Scientist: The target is a response regulator receiver domain-containing protein from Paludibacter.

Target sequence: MKILICESNPLLMQLMGKELMAEQNEVRLAWVGEKMTSQLTSFAPDILITEVLLPHMNGFEFIHNARLQFPKMMIVVISSLSSNRLIELIFRLGADEFISKPFDPTHLNIHIQKAIQGKKNSFISNAIDYVTKI

Starting minibinder: MTEEQRQAEQVVERLLRFAKNLLANPASGLTADDSKFLFLATIEYKYGDQGPEGQDLVRRAKERIDEVVN

All structures and binding effects discussed here are computed, not measured.

What does D33W+D34W+L38E in the binder do?

Colleague: Predicted binding is far weaker, and no reliable pose emerges. In the starting design, these second-helix residues give a backbone hydrogen bond to target R85 (D33), salt bridges to R85 and R92 (D34), and packing against F60 (L38). Removing the acids and putting a charge beside F60 could both hurt, but their effects can't be separated.

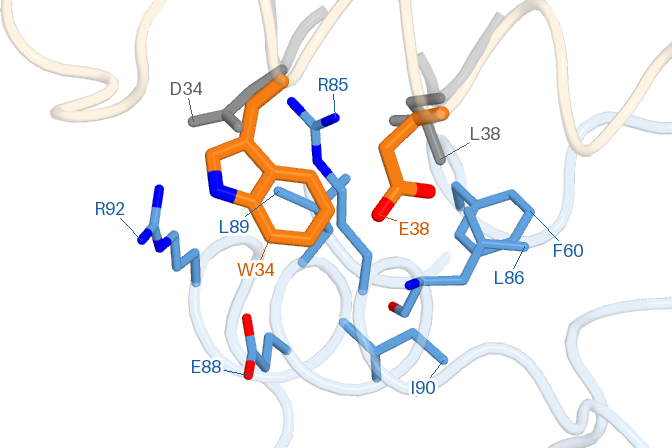
D34W and L38E, overlaid on the earlier pose near target F60, R85, L89 and R92, with old side chains gray, new ones orange and target residues blue. Dashes in these pictures mark polar contacts in a single prediction; the description keeps to bonds found in a majority of the models.

Scientist: What about L15→S, in the first helix?

Colleague: Predicted binding is stronger. Leucine rests against target N58, whereas serine hydrogen-bonds to it, probably a better match for that polar amide. Binder R14 loses its hydrogen bond to the target's H56 backbone, while K46 gains one to the M57 backbone. This becomes the parent sequence, the basis for further substitutions and comparisons.

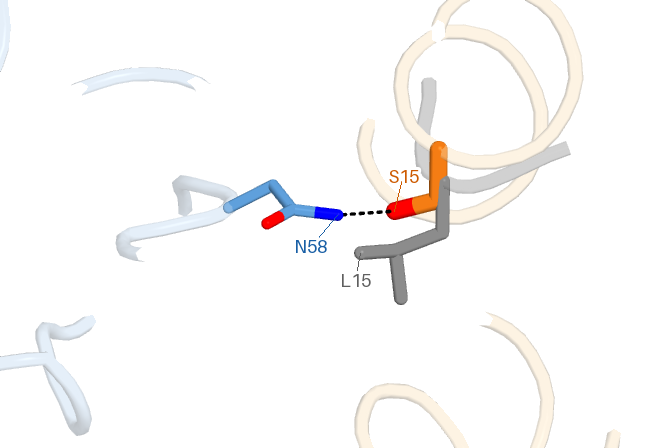
L15→S beside target N58.

Scientist: And F18→I, one turn along?

Colleague: That gives much weaker predicted binding, with no dependable pose. The phenylalanine lies against target F60, E61 and H64. Isoleucine is hydrophobic too, but its shorter, branched shape presumably can't cover that surface as a flat ring does.

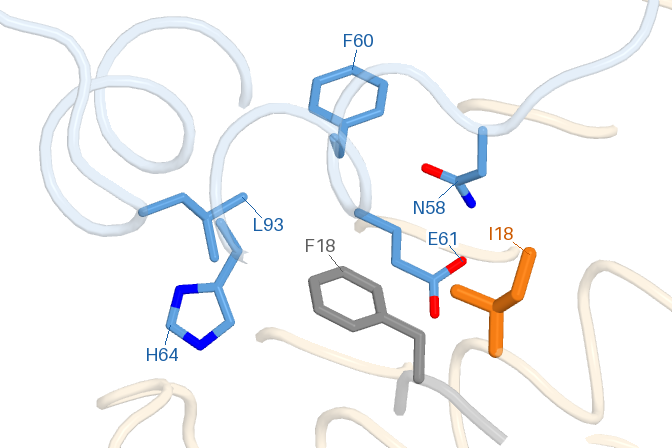
F18→I with target F60, E61 and H64.

Scientist: How does L38→W fare?

Colleague: Predicted binding weakens sharply. Leucine packs against target F60 and L89; tryptophan keeps L89 but trades F60 for N58. Binder Y45 gains a hydrogen bond to target S80 but leaves L81 and L86, and binder L30 leaves L93. The large ring may not fit without disturbing its neighbors.

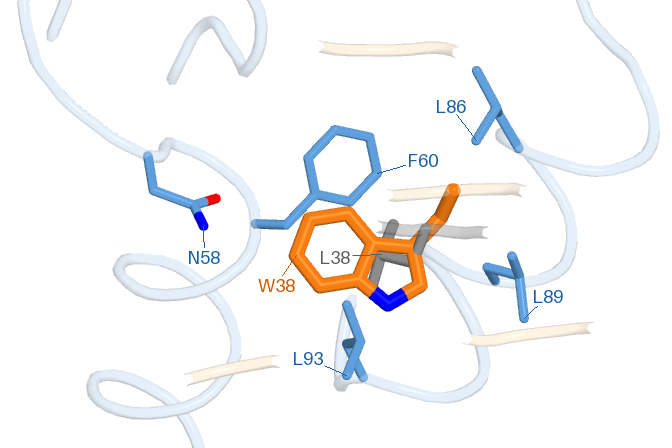
L38→W among target N58, F60 and L89.

Scientist: What happens with K46→L, in the second helix?

Colleague: Predicted binding becomes much stronger. Lysine's hydrogen bonds to the backbone of target L54 and M57 give way to leucine packing on P55. Binder L38 also reaches target L93, though Y45 loses L81 and L86. Covering the nonpolar proline ring seems worth more than bonds from a flexible, charged side chain. This is the new parent sequence.

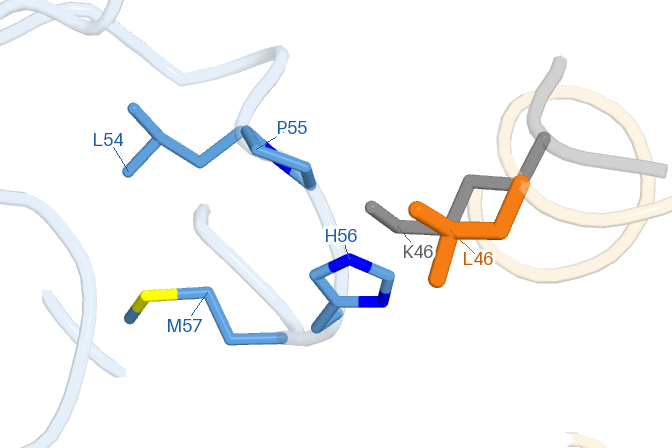
K46→L beside target L54, P55 and M57.

Scientist: Does A27→L, in the binder's loop, matter?

Colleague: Predicted binding is essentially unchanged. Neither residue makes lasting contact with the target, so the added bulk apparently has nothing to grip. Alanine stays.

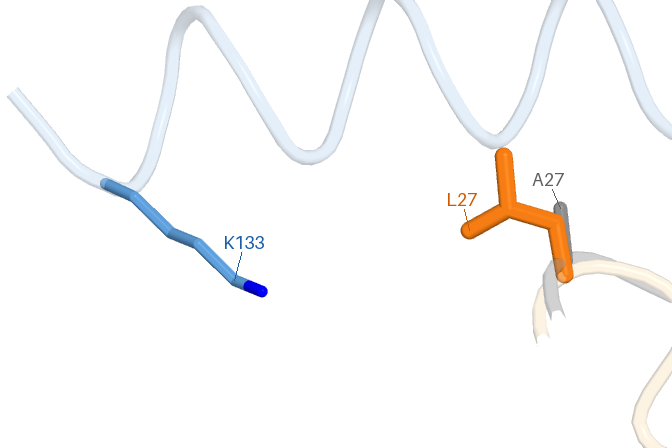
A27→L with target K133.

Scientist: And D34→E?

Colleague: The prediction is weaker binding. Aspartate forms a salt bridge with target R85; the longer glutamate pairs with R92 instead, and both touch L89. Binder D33 also loses its salt bridge to R85, and L38 loses target L93. Reach seems to matter here as well as charge.

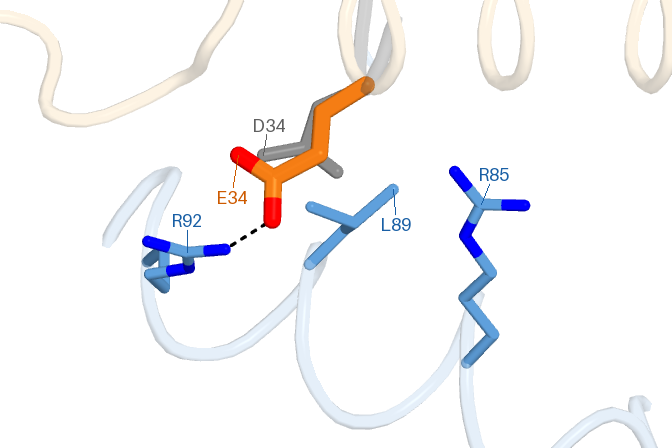
D34→E with target R85, L89 and R92.

Scientist: What comes of R14Q+L38S+A41S?

Colleague: Together they make predicted binding far weaker. Binder R14 has a salt bridge with target E61, which glutamine hardly reaches. Serine at 38 only grazes the hydrophobic patch where leucine meets target F60, L89 and L93, while serine at 41 keeps alanine's contact with L86. Lost charge pairing and lost packing are both plausible causes.

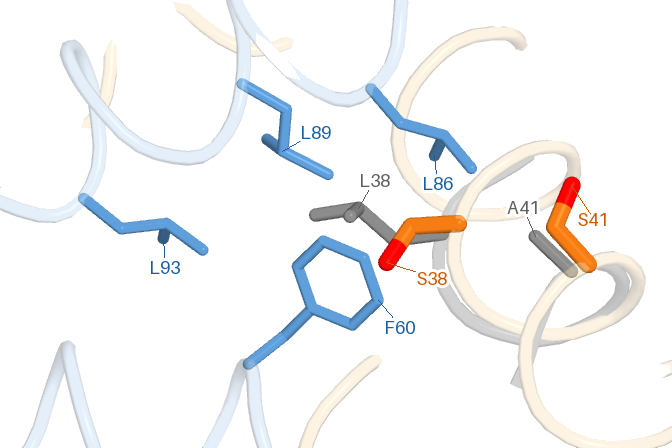
L38→S and A41→S near target F60, L86, L89 and L93.

Scientist: How about Q7H+F18R+A41W?

Colleague: Predicted binding is again much weaker, and the placement is uncertain. In the parent sequence, Q7 hydrogen-bonds to target H56, F18 covers F60, E61 and H64, and A41 sits against L86. Losing the ring at 18 is a suspect, given the isoleucine result, but tryptophan could also crowd position 41.

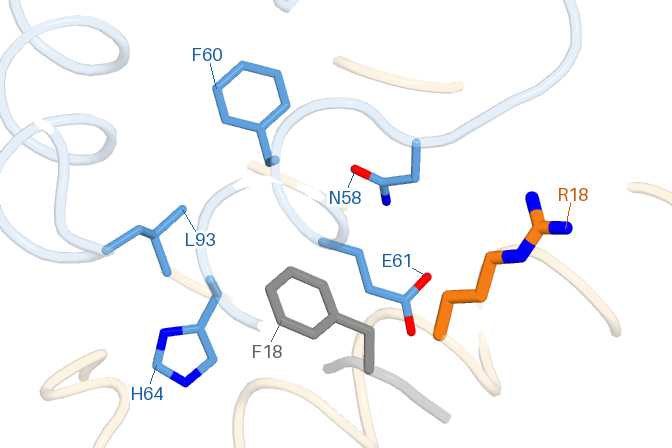
F18→R near target F60, E61 and H64.

Scientist: What does F18→W do?

Colleague: It leaves predicted binding about level. Tryptophan keeps phenylalanine's partners, adds target N58 and L93, and hydrogen-bonds to H64. Binder T42 gains a hydrogen bond to N58, while L22 loses H64. A larger ring is tolerated, but the extra contacts bring no clear benefit, so the parent sequence stands.

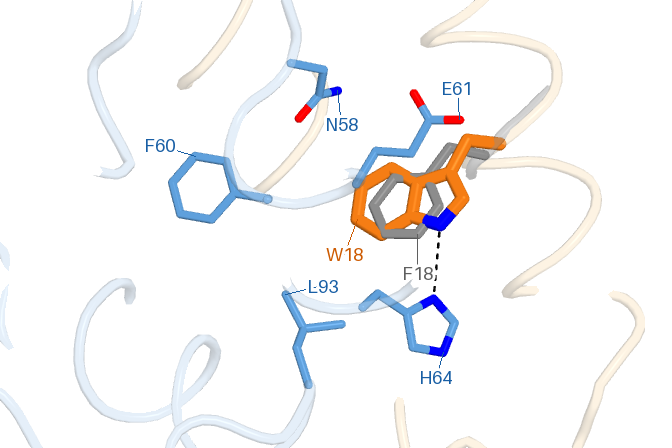
F18→W with target N58, F60, E61, H64 and L93.

Scientist: And L30→M, in the loop?

Colleague: There is little change in predicted binding. Leucine touches target L89 and R92, and methionine touches L89 and L93. Either nonpolar side chain appears adequate, and leucine is kept.

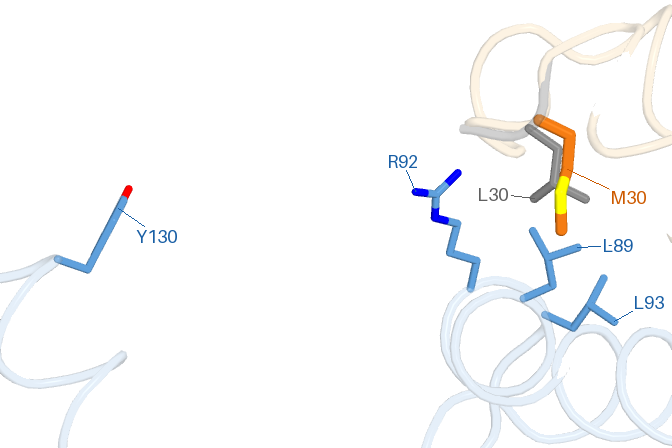
L30→M beside target L89, R92 and L93.

Scientist: What is the effect of S15E+F37L+Y45H?

Colleague: Predicted binding is considerably weaker. Glutamate keeps serine's hydrogen bond to target N58 but brings a like charge close to E61. Leucine at 37 retains target R85 and loses L86. Histidine at 45 keeps target L53 and adds packing and a backbone hydrogen bond at L54. Elsewhere, binder F18 loses target F60 and L46 loses P55. Repulsion and shifted packing may outweigh the gains, though no one substitution can be blamed.

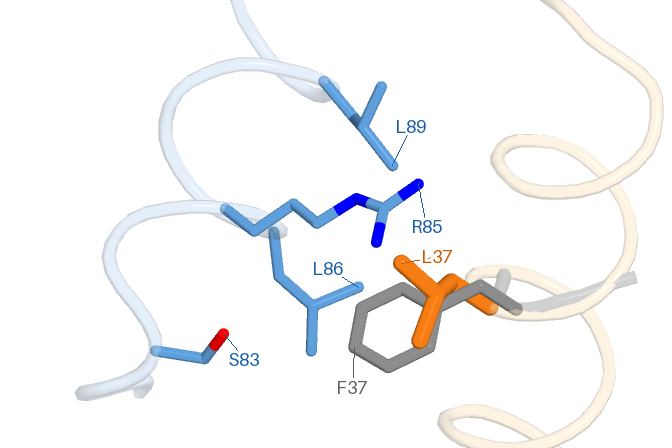
F37→L near target R85 and L86.

Scientist: What about L46→D?

Colleague: Weaker binding is predicted. Aspartate still touches target P55, and adds contact with H56 and a hydrogen bond to its backbone. As with lysine, a charged group here may pay more for shedding water than its hydrogen bonding returns.

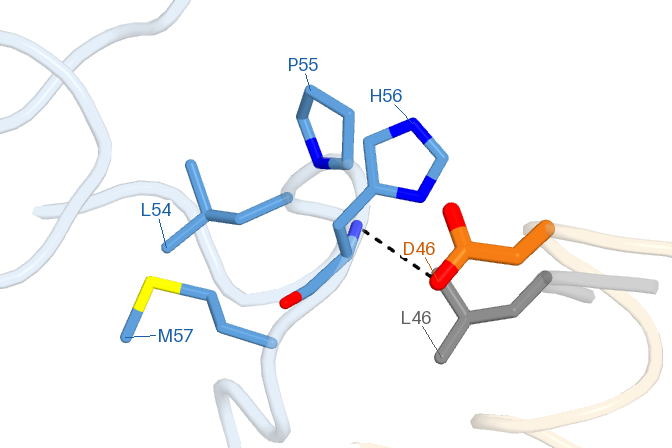
L46→D beside target P55 and H56.

Scientist: And V11I+F18N+F37I?

Colleague: That design has far weaker predicted binding. Isoleucine at 11 keeps target H56 but loses M57, and isoleucine at 37 keeps R85 while trading L86 for L89. Asparagine at 18 holds only E61, giving up F60 and H64. That fits a need for a ring at 18, although the other substitutions may contribute.

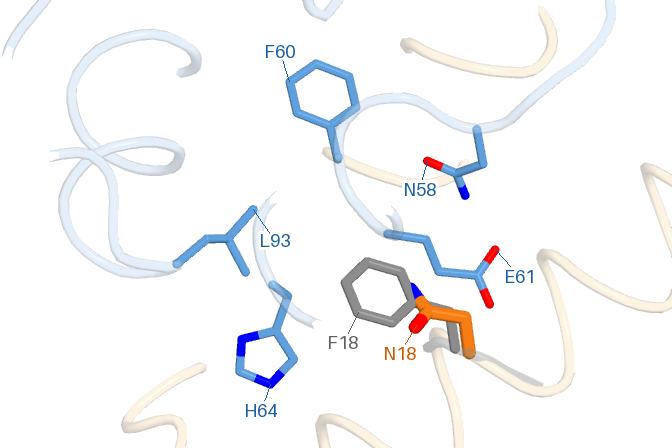
F18→N near target F60, E61 and H64.

Scientist: How does F18W+S35A+F37A turn out?

Colleague: Predicted binding comes out stronger, making this the parent sequence. Tryptophan again adds target N58 and L93 and a hydrogen bond to H64. Position 35 has no stable target contact either way, and alanine at 37 just brushes R85 and L86, where phenylalanine packs. Binder A41 gains target F60, and T42 hydrogen-bonds to N58. Since F18→W alone is neutral, the gain probably involves the alanines, perhaps by favoring the helix or letting it settle closer. The contacts don't decide this.

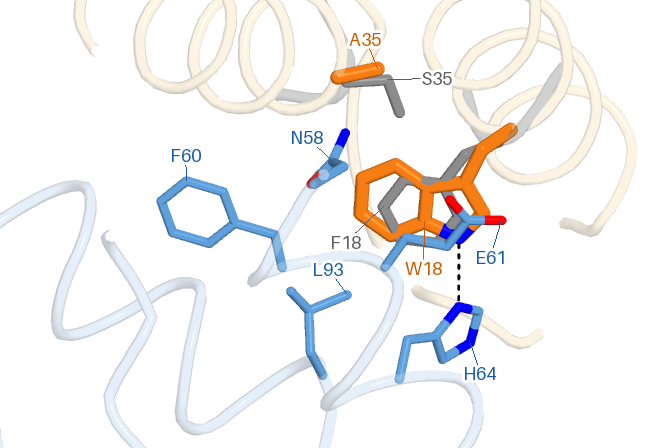
F18→W and S35→A, with target N58, F60, H64 and L93.

Scientist: What follows from D33E+A37L+L38W?

Colleague: Predicted binding is very much weaker, without a trustworthy pose. The substitutions alter D33, which has a backbone hydrogen bond to target R85, enlarge A37, and replace the leucine against target F60, L89 and L93. L38→W is damaging alone in an earlier parent sequence, so it is a likely contributor.

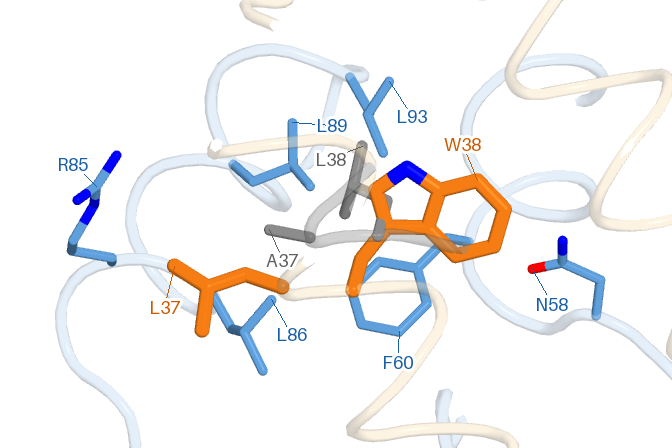
L38→W and A37→L near target F60, R85, L86 and L89.

Scientist: And L23V+L30M+D34E?

Colleague: Predicted binding stays much the same, so these aren't adopted. Position 23 has no persistent target contact with either residue. Methionine at 30 adds target L89 and L93 to leucine's R92 contact, and glutamate at 34 again switches from R85 to R92. The extra packing might offset the earlier cost of D34→E, but the parent sequence also differs.

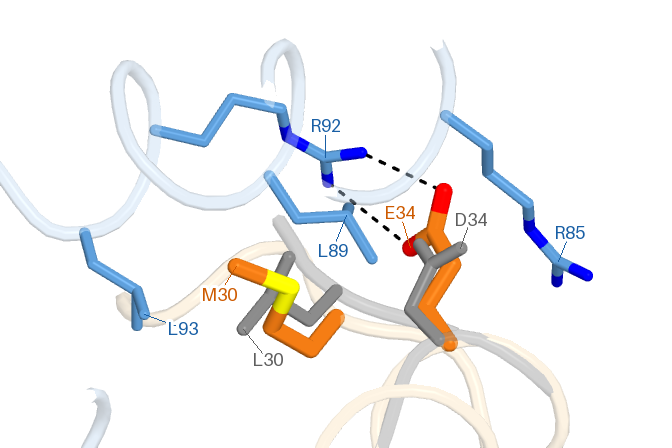
D34→E and L30→M with target R85, L89, R92 and L93.

Scientist: Which design is best overall?

Colleague: The one carrying L15S+F18W+S35A+F37A+K46L, with a confidently modelled interface and far stronger predicted binding than the start.

Final sequence: MTEEQRQAEQVVERSLRWAKNLLANPASGLTADDAKALFLATIEYLYGDQGPEGQDLVRRAKERIDEVVN

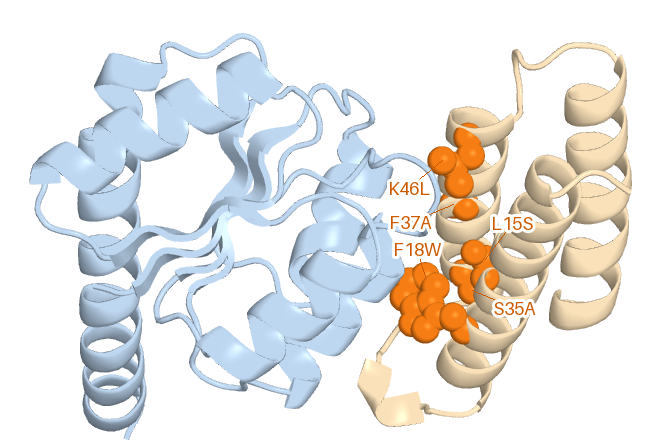
The final complex, with the target pale blue, the binder pale orange and side chains that differ from the start as orange spheres.

Scientist: So what does this target want from a binder?

Colleague: The predictions favor well-fitted hydrophobic packing with polar partners around it. Binder position 18 wants an aromatic ring, phenylalanine or tryptophan, over target F60, E61 and H64. Leucine at 38 suits target F60, L89 and L93, leucine at 46 suits P55, and serine at 15 suits N58. Aspartate at 34 pairs with target R85 and is a safer choice than glutamate.

The final model also has binder R14 pairing with target E61, A41 against F60 and L86, T42 bonding to N58, and Y45 against L53 and L54, though none is tested alone. Loop positions 27 and 30 tolerate the nonpolar substitutions tried, and 37 can be small in the final combination.

The predictions argue against losing the ring at 18, tryptophan at 38 and charge at 46. Less certainly, they disfavor polar residues at 38 and an acid at 15, close to target E61.